# Shaping a minibinder against a GntR family transcriptional regulator

Our target was a GntR family transcriptional regulator, one of a widespread group of bacterial DNA-binding proteins. The site was a helical surface near its C-terminus, where arginines and acidic residues lay among alanines, leucines and a tyrosine.

The target sequence: MDDEAMNARGRRSGTGGMSPGRSGGRLADEVYDTLLGQLMSLRIEPGSRVTIDVLARELGVSQTPIRDALNRMEAEGLVVRVPHAGYRIPPQITRHRFEDMLEVRLLLEPAAARRSAERASPEQVAGLRRMLEEMAELEGGNGLMAYGAFGLRDAAFHDLVALSAENQVIRETLARLHSHVHLFRLHHDTQVTHLAMAEHEDIVAAIAARDPDAAAYAMRRHILRSGERFRRLFDEVKDADAMAVEA

The starting binder: SEEREREIERLRREFRRDMERFIKRAEELLKRGADLEEFEKLDEEFLRVLRKYHEDFIALGAFIDEEMNYYDSRFSKIIRQGPRDWLERRARQ

Co-folded model of the target and the binder:
């Protein structure tokens, strides 16, 4: 396996956070990110079950960091604990829930981008540029792991925009949606990541130029266009499910 | 069926004509240096029309993703240029 996603940023691939004997706290964070990427790439399928024992074997770590990561994911609604049987992965979101989530994003994210253009520190602007570079390196990657890694970076990008808007309530509200997990789980498509990169570049350009109206515009455009791309994929999944139910 | 294929082809022709009209409208906005709001309204209308066509093709059992992406890319290039020109003009102040 080419470990581009595992070692692209100088992390050691042979000990890429999964080695036995590492600190439980940091290792649990790495397990959390790994599992989140697997959810987004459909390596762990909606509706399936996972157990601590199986995950510990697959990832090559003790049960403690797995348990810690899953406890965090359960608190965030990403998994559901099933007593004596491990954890259940929730099904794909409904079309109705998808549209409701998009509505909240359209109310909050353009406003956050506007405020970011006014308030982001030079360090935060530089951070946004670094995230563009990181996502660009993943954009051309092959396979489901590159797609999941891109999803994690996409979430971090939107979070930094929200953070630099200096409204912690907006940031926390957006984080609770887990938009990146729900959207990227619908279906992977490398065309999606390519188009998103151009949109991310436009957002950063407007924030760096300190133009609040342009930043809000660029973010609104991104959310609307991203929504359309995922809506198409969601419609395709619905047709497949309808055929299966009626058989 | 031959009848369904004819309907699909008729719909493709309508789609192409509408997409070219959107491209022309976007080029006109760019040429006259339109406001961000005008670009935003046109983009939202474009996306609504694109969504409608996608739904109609799916209902006929047809998938036109490559052609939709082609026009979306062409339109997006123009729509992106307007706000960048706006930023450049303000930077010269």

The binder had 93 residues, so any higher residue number here belongs to the target. Its second helix ran past target Y217, L224 and E228, while its third reached target D202, D211 and R232.

All structures and outcomes were computed rather than measured, with each change judged by how a model rated the predicted interface. Every step began from the running best, which at first was the starting binder.

## 1. R51E, I58V and D65N

The first step combined R51E and I58V in helix 2 with D65N in helix 3, and the modelled interface improved. Consider the charges. R51 had formed a salt bridge with target E228 but also sat near the positive R231, whereas E51 paired with R231. D65 had been close to the negative E236, whereas neutral N65 hydrogen-bonded to it and made a backbone hydrogen bond with R232. Position 58 only grazed the target either way.

Relief of two repulsions was a plausible explanation, although no single replacement could take the credit. All three were carried forward as the running best.

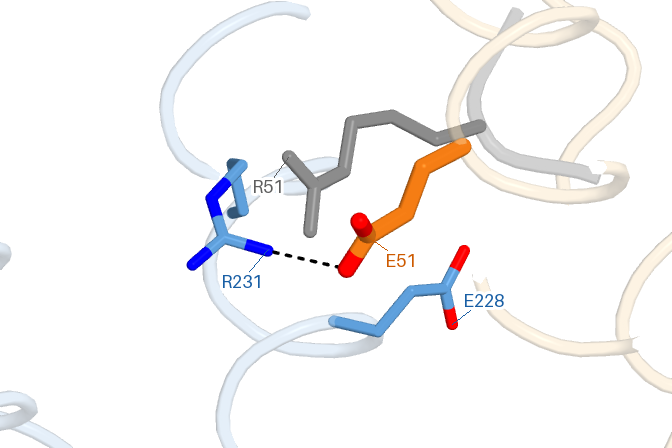
R51E beside target E228 and R231, with the old side chain in gray, the new one in orange and target residues in blue. Throughout, dashed lines are the polar contacts of just the one model drawn; the text counts only contacts that most of the models share.

## 2. S73E

S73E, in helix 3, left the prediction essentially unchanged. The serine had only brushed target L195, while the longer glutamate rested against it and hydrogen-bonded to H194. Extra contacts evidently did not guarantee a gain, and the running best kept S73.

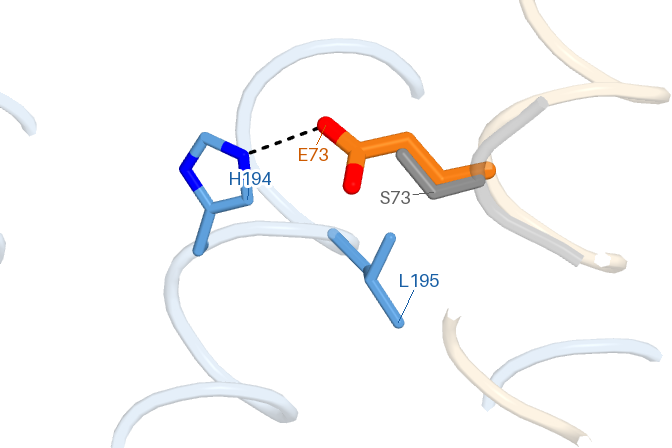
S73E with target H194 and L195.

## 3. H54F, N69M and D72E

Next came H54F in helix 2 with N69M and D72E in helix 3, giving a far poorer predicted binder. F54 still touched target R232 but lacked histidine's hydrogen bond to D235. M69 lay against Q191, giving up the hydrogen bond to R232. E72 kept the salt bridge to R225 and added others with R229 and R232, but approached the negative E199. The lost hydrogen bonds may have outweighed the new charge pairs, and the set was dropped.

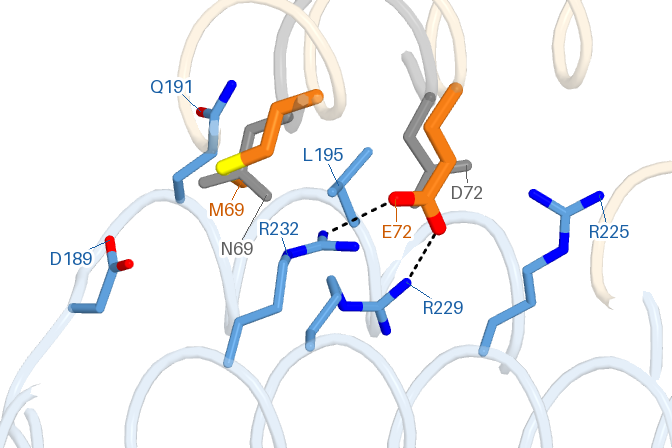
D72E and N69M among target residues including Q191, R225, R229 and R232.

## 4. E40V, E51N and H54D

With E40V, E51N and H54D, all in helix 2, the modelled interface deteriorated sharply. V40 met target Y217 as the glutamate had. N51, however, lost the salt bridge to R231, and D54 traded histidine's contacts with R232 and D235 for a negative charge near E228 and D235. A poorer charge match was the likely problem, and none of the three was kept.

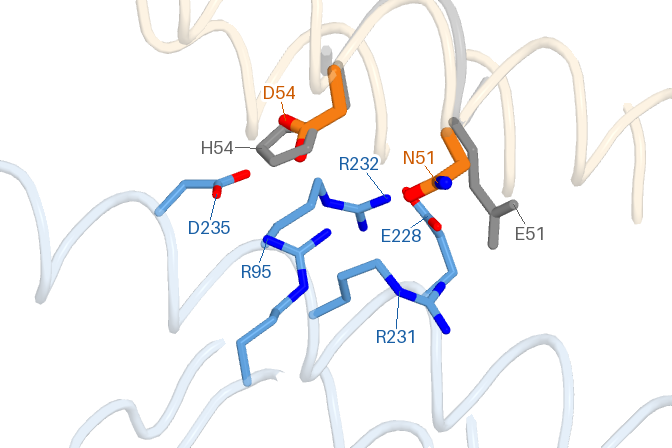
H54D and E51N with target residues including E228, R231, R232 and D235.

## 5. E44S, F75V and R80Q

A design carrying E44S in helix 2 and F75V and R80Q in helix 3 underperformed badly in silico. S44 no longer reached target R220 or L224, and V75 lost a faint contact with R225. R80 had formed a salt bridge with D202 and a hydrogen bond to the backbone of A198, whereas Q80 merely leaned on D202. Removing salt bridges from both helices probably contributed, though their effects could not be separated.

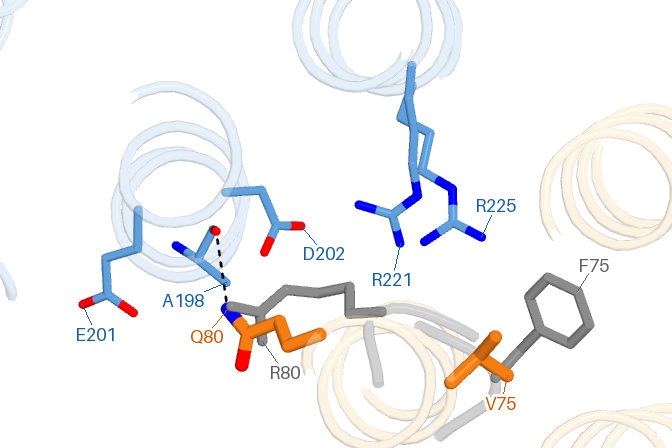
R80Q and F75V with target A198, E201, D202, R221 and R225.

## 6. M68D

For M68D alone, in helix 3, the predicted effect was strongly negative. Methionine had lain against target R232. You might expect an aspartate to pair with that arginine, but it ended up near the negative E228 instead. The position seemed to suit a long, uncharged side chain better than a short acid.

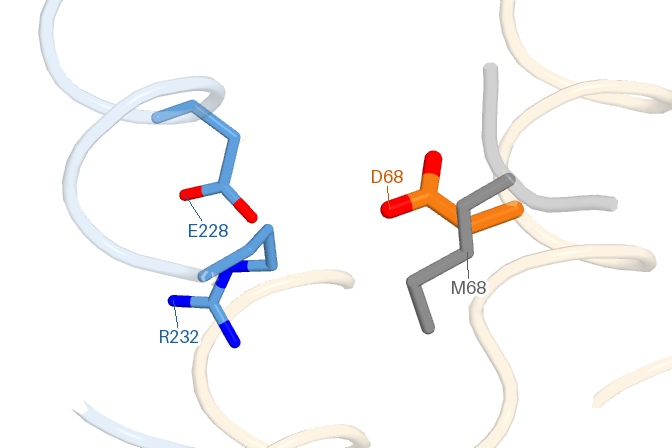
M68D with target E228 and R232.

## 7. R80L

The single replacement R80L made the design much less likely to bind, by the model. From helix 3, leucine still touched target D202 and R221, but it could form neither the salt bridge to D202 nor the hydrogen bond to the A198 backbone. Those polar bonds were apparently worth more than relief from having R80 near the like-charged R221. The arginine stayed.

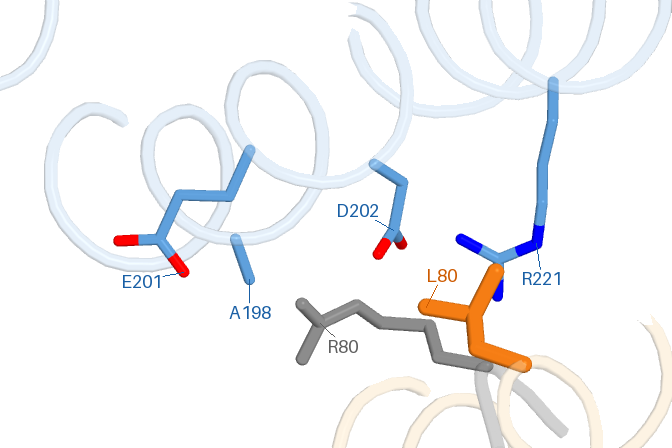
R80L with target A198, E201, D202 and R221.

## 8. L50G

L50G, in helix 2, produced a far poorer predicted binder. Leucine had rested against target E228, and glycine made no lasting contact. More distant hydrogen bonds also disappeared, including the one from binder D43 to target Y217. Because glycine removes bulk and tends to destabilize helices, the cost may have come from weaker support for the whole binding face.

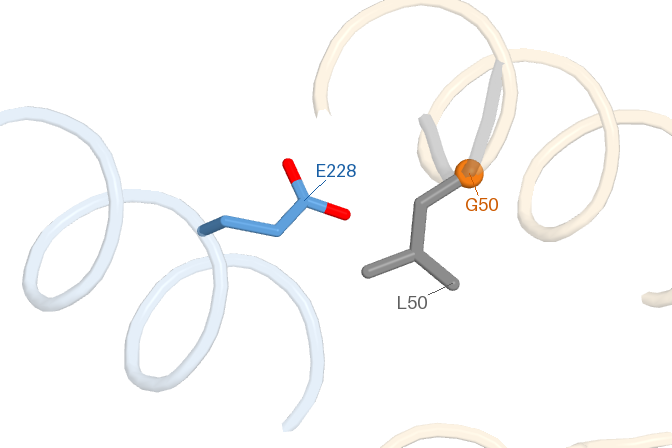
L50G beside target E228.

## 9. D43E, F63H and I79W

This step placed D43E in helix 2, F63H in the following loop and I79W in helix 3, and the modelled interface deteriorated greatly. E43 kept the salt bridges to target R221 and R225 but lost the hydrogen bond to Y217. F63 had spanned D235, E236 and D239; H63 let go of E236 and hydrogen-bonded to D239. W79 made fuller contact with Y217 and R221 than isoleucine had. These mixed changes did not readily explain so large a decline.

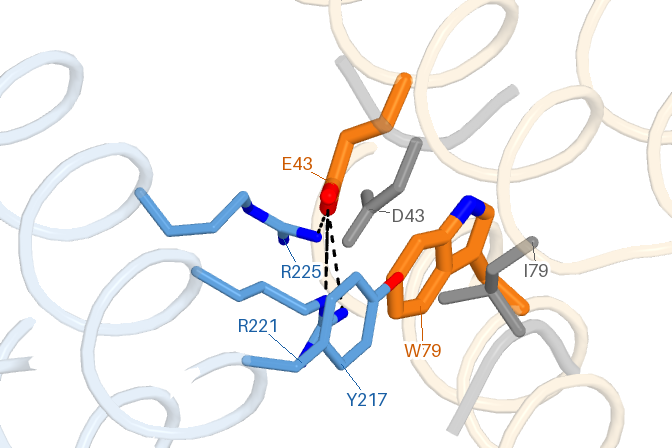
D43E and I79W with target Y217, R221 and R225.

## 10. L47A, V58I and R80Q

Together, L47A and V58I in helix 2 and R80Q in helix 3 had a strongly negative predicted effect. L47 had sat against target L224 and E228, while alanine scarcely reached the surface. Position 58 remained peripheral. Q80 hydrogen-bonded to D202 and touched Y217, without arginine's salt bridge. The binder also shifted, and its E44 lost the salt bridge to target R220. Weakening a nonpolar contact and a charged anchor at once may have let it slide.

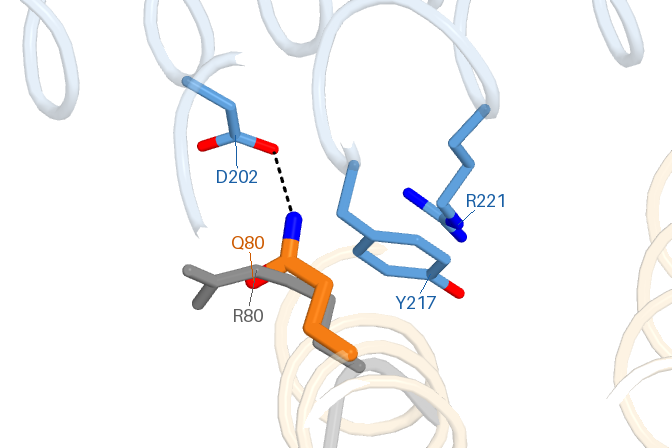
R80Q with target D202, Y217 and R221, with the old binder superimposed on the new pose.

## 11. D72W, I79M and R80L

With D72W, I79M and R80L in helix 3, the model rated the design far less likely to bind. It could not place the binder reliably, so there were no new contacts to interpret. We do know what was removed: D72 had paired with target R225, and R80 with D202. R80L had been very costly alone and might have been enough here, leaving the roles of the other two unresolved.

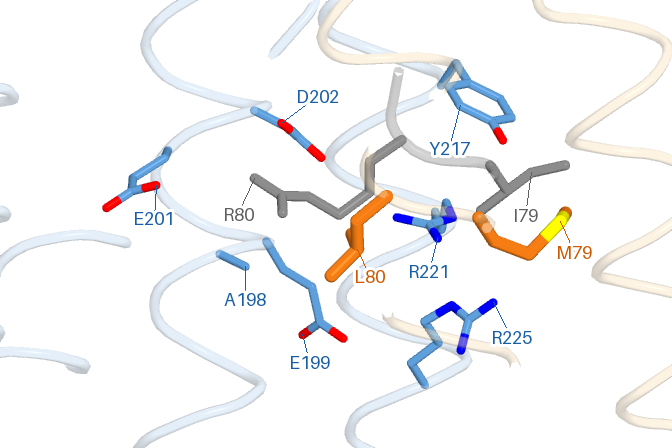
R80L and I79M with target residues including A198, D202, Y217 and R221.

## 12. R90F

R90F, near the end of helix 3, underperformed in silico. Arginine had formed a salt bridge with target D211, whereas phenylalanine found no steady partner. Binder P83 also lost contact with target Y217. An aromatic ring seemed a poor match for this acidic edge of the site, and R90 was retained.

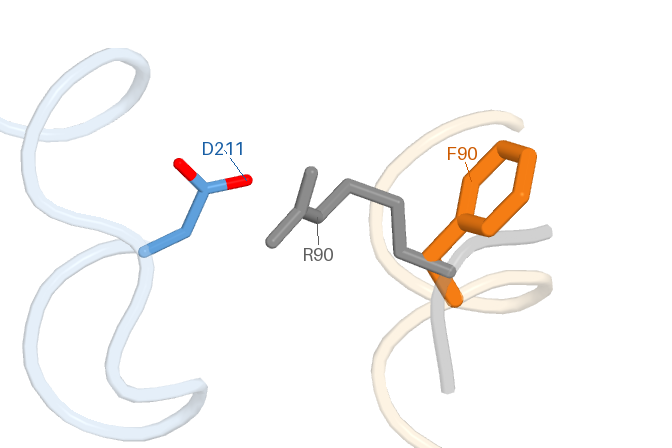
R90F beside target D211.

## 13. L47Y, S73I and S76F

Combining L47Y in helix 2 with S73I and S76F in helix 3 gave a poorer predicted binder. Y47 kept contact with target L224, left E228 and hydrogen-bonded to R225. I73 settled against L195. F76 exchanged serine's hydrogen bond to R221 for contact with A198, E199, R221 and R225. The larger side chains touched more of the target, but may have covered charged groups without adequately replacing the water around them.

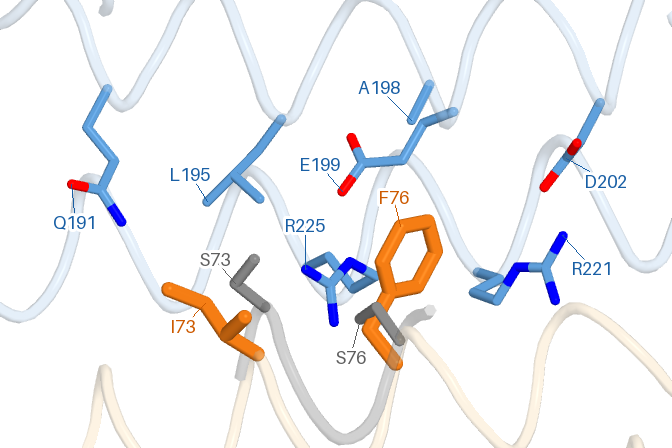
S76F and S73I with target residues including L195, A198, E199, R221 and R225.

## 14. N65Y

After N65Y, early in helix 3, the modelled interface deteriorated. Tyrosine lay against target R232 and E236 without asparagine's hydrogen bonds, and nearby binder F63 lost contact with target D235. The bulky ring may have fitted awkwardly here, although the contacts alone did not establish the cause.

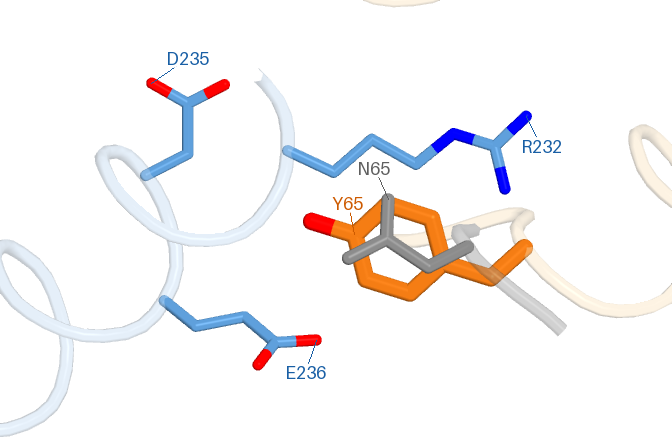
N65Y with target R232, D235 and E236.

## 15. D43S, M68Y and N69L

The predicted effect of D43S in helix 2 with M68Y and N69L in helix 3 was negative. S43 lost all of aspartate's links to target Y217, R221 and R225. The binder adopted a different pose, in which positions 68 and 69 left R232: Y68 met R220 and L224, and L69 met L224. The lost polar groups may have helped set the original alignment. The running best was still the design from step 1.

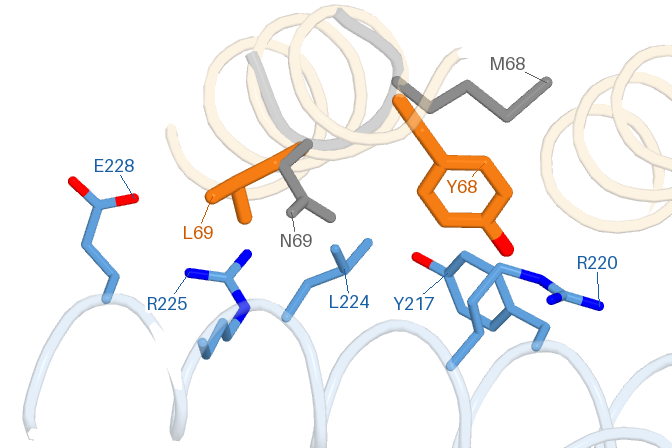
N69L and M68Y with target residues including R220 and L224, with the old binder overlaid on the new pose.

## 16. L36F

L36F, in helix 2, made binding less likely, by the model. Leucine had touched both target D213 and Y217, while phenylalanine kept only Y217. Elsewhere, binder R80 gained a salt bridge to target E201, and binder F46 lost contact with R225. Since both side chains at position 36 were nonpolar, shape was the likelier reason, and the leucine stayed.

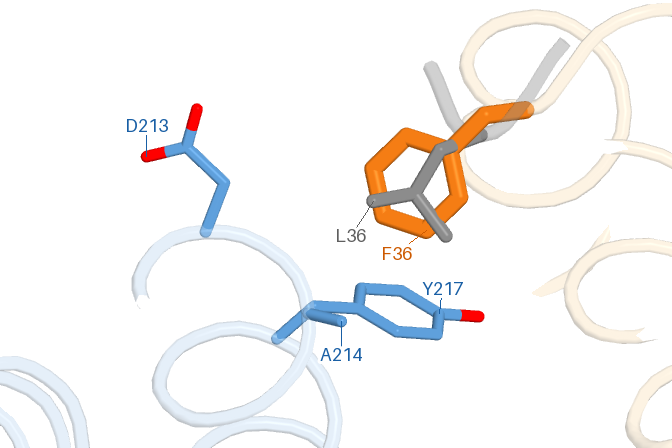
L36F with target D213, A214 and Y217.

## 17. P83L

P83L, in helix 3, outperformed the running best in silico. Proline had touched target Y217, whereas leucine rested against D202. Its neighbors adjusted too: I79 settled against target R221, while R80 moved away from that like charge and added a salt bridge to E201.

That bridge had also appeared in step 16, so it was probably not the whole explanation. Proline lacks the backbone hydrogen needed for regular helical bonding, and replacing it may have let the helix sit more favorably. P83L was carried forward.

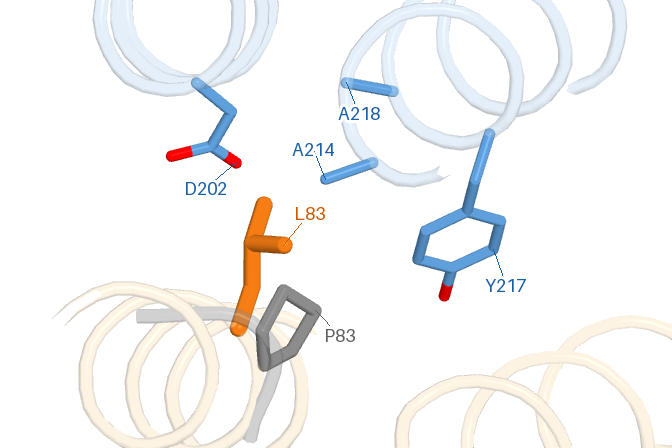
P83L with target D202, A214, Y217 and A218.

## 18. N65Q

N65Q, in helix 3, performed about the same in silico as the new running best. Glutamine only skimmed target R232 and lost asparagine's hydrogen bonds to R232 and E236. Those bonds therefore looked dispensable, which suggested that tyrosine's problem in step 14 had been its size or character. N65 was retained.

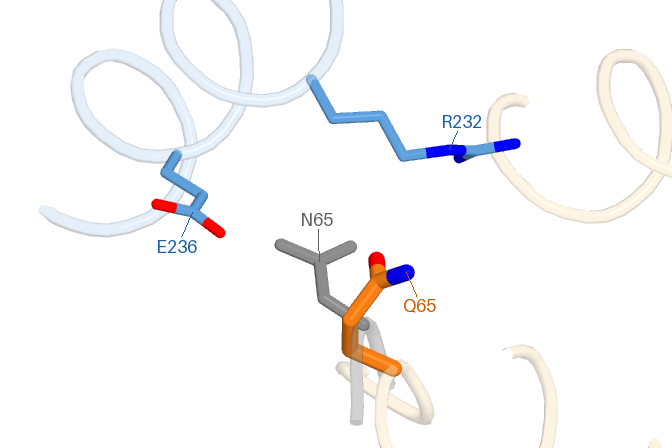
N65Q with target R232 and E236.

## What this target wanted from a binder

The best design overall came from step 17 and carried R51E, I58V, D65N and P83L. It was a far better predicted binder than the starting design, with a confidently modelled interface.

Its sequence: SEEREREIERLRREFRRDMERFIKRAEELLKRGADLEEFEKLDEEFLRVLEKYHEDFVALGAFINEEMNYYDSRFSKIIRQGLRDWLERRARQ

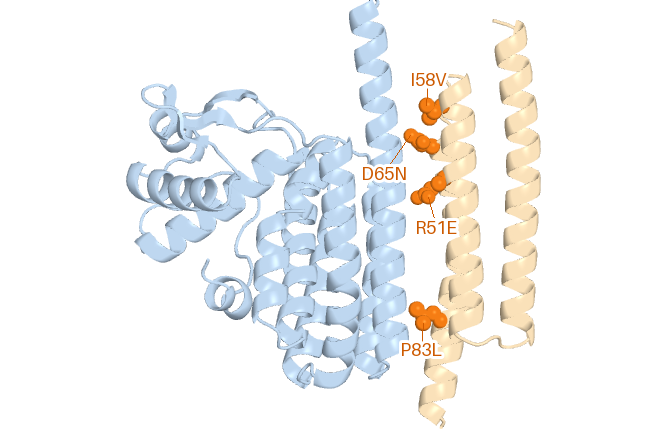
The whole final complex, with the target in pale blue, the binder in pale orange and side chains that differ from the start as orange spheres.

The predictions favored charges matched to each local patch. The clearest cases were binder R80, facing target E201 and D202, and R90, near D211, although the R90 salt bridge was not among the final contacts. In the best design, acidic D43, D72 and E51 met target R221, R225 and R231, while polar H54 and N69 hydrogen-bonded to D235 and R232. Those five binder positions were changed only in combinations, so their individual importance remained uncertain.

Around that polar network, the model preferred leucine at binder positions 36, 50 and 83 and methionine at 68, with less direct support for leucine at 47. Either asparagine or glutamine served at 65.

The predictions argued against placing short acids near target E228, putting glycine at 50 or proline at 83 within the helices, and trading salt bridges for nonpolar contact. Every step that introduced phenylalanine, tyrosine or tryptophan also underperformed in silico. On this charged surface, the model favored well-placed polar groups on regular helices over added aromatic bulk.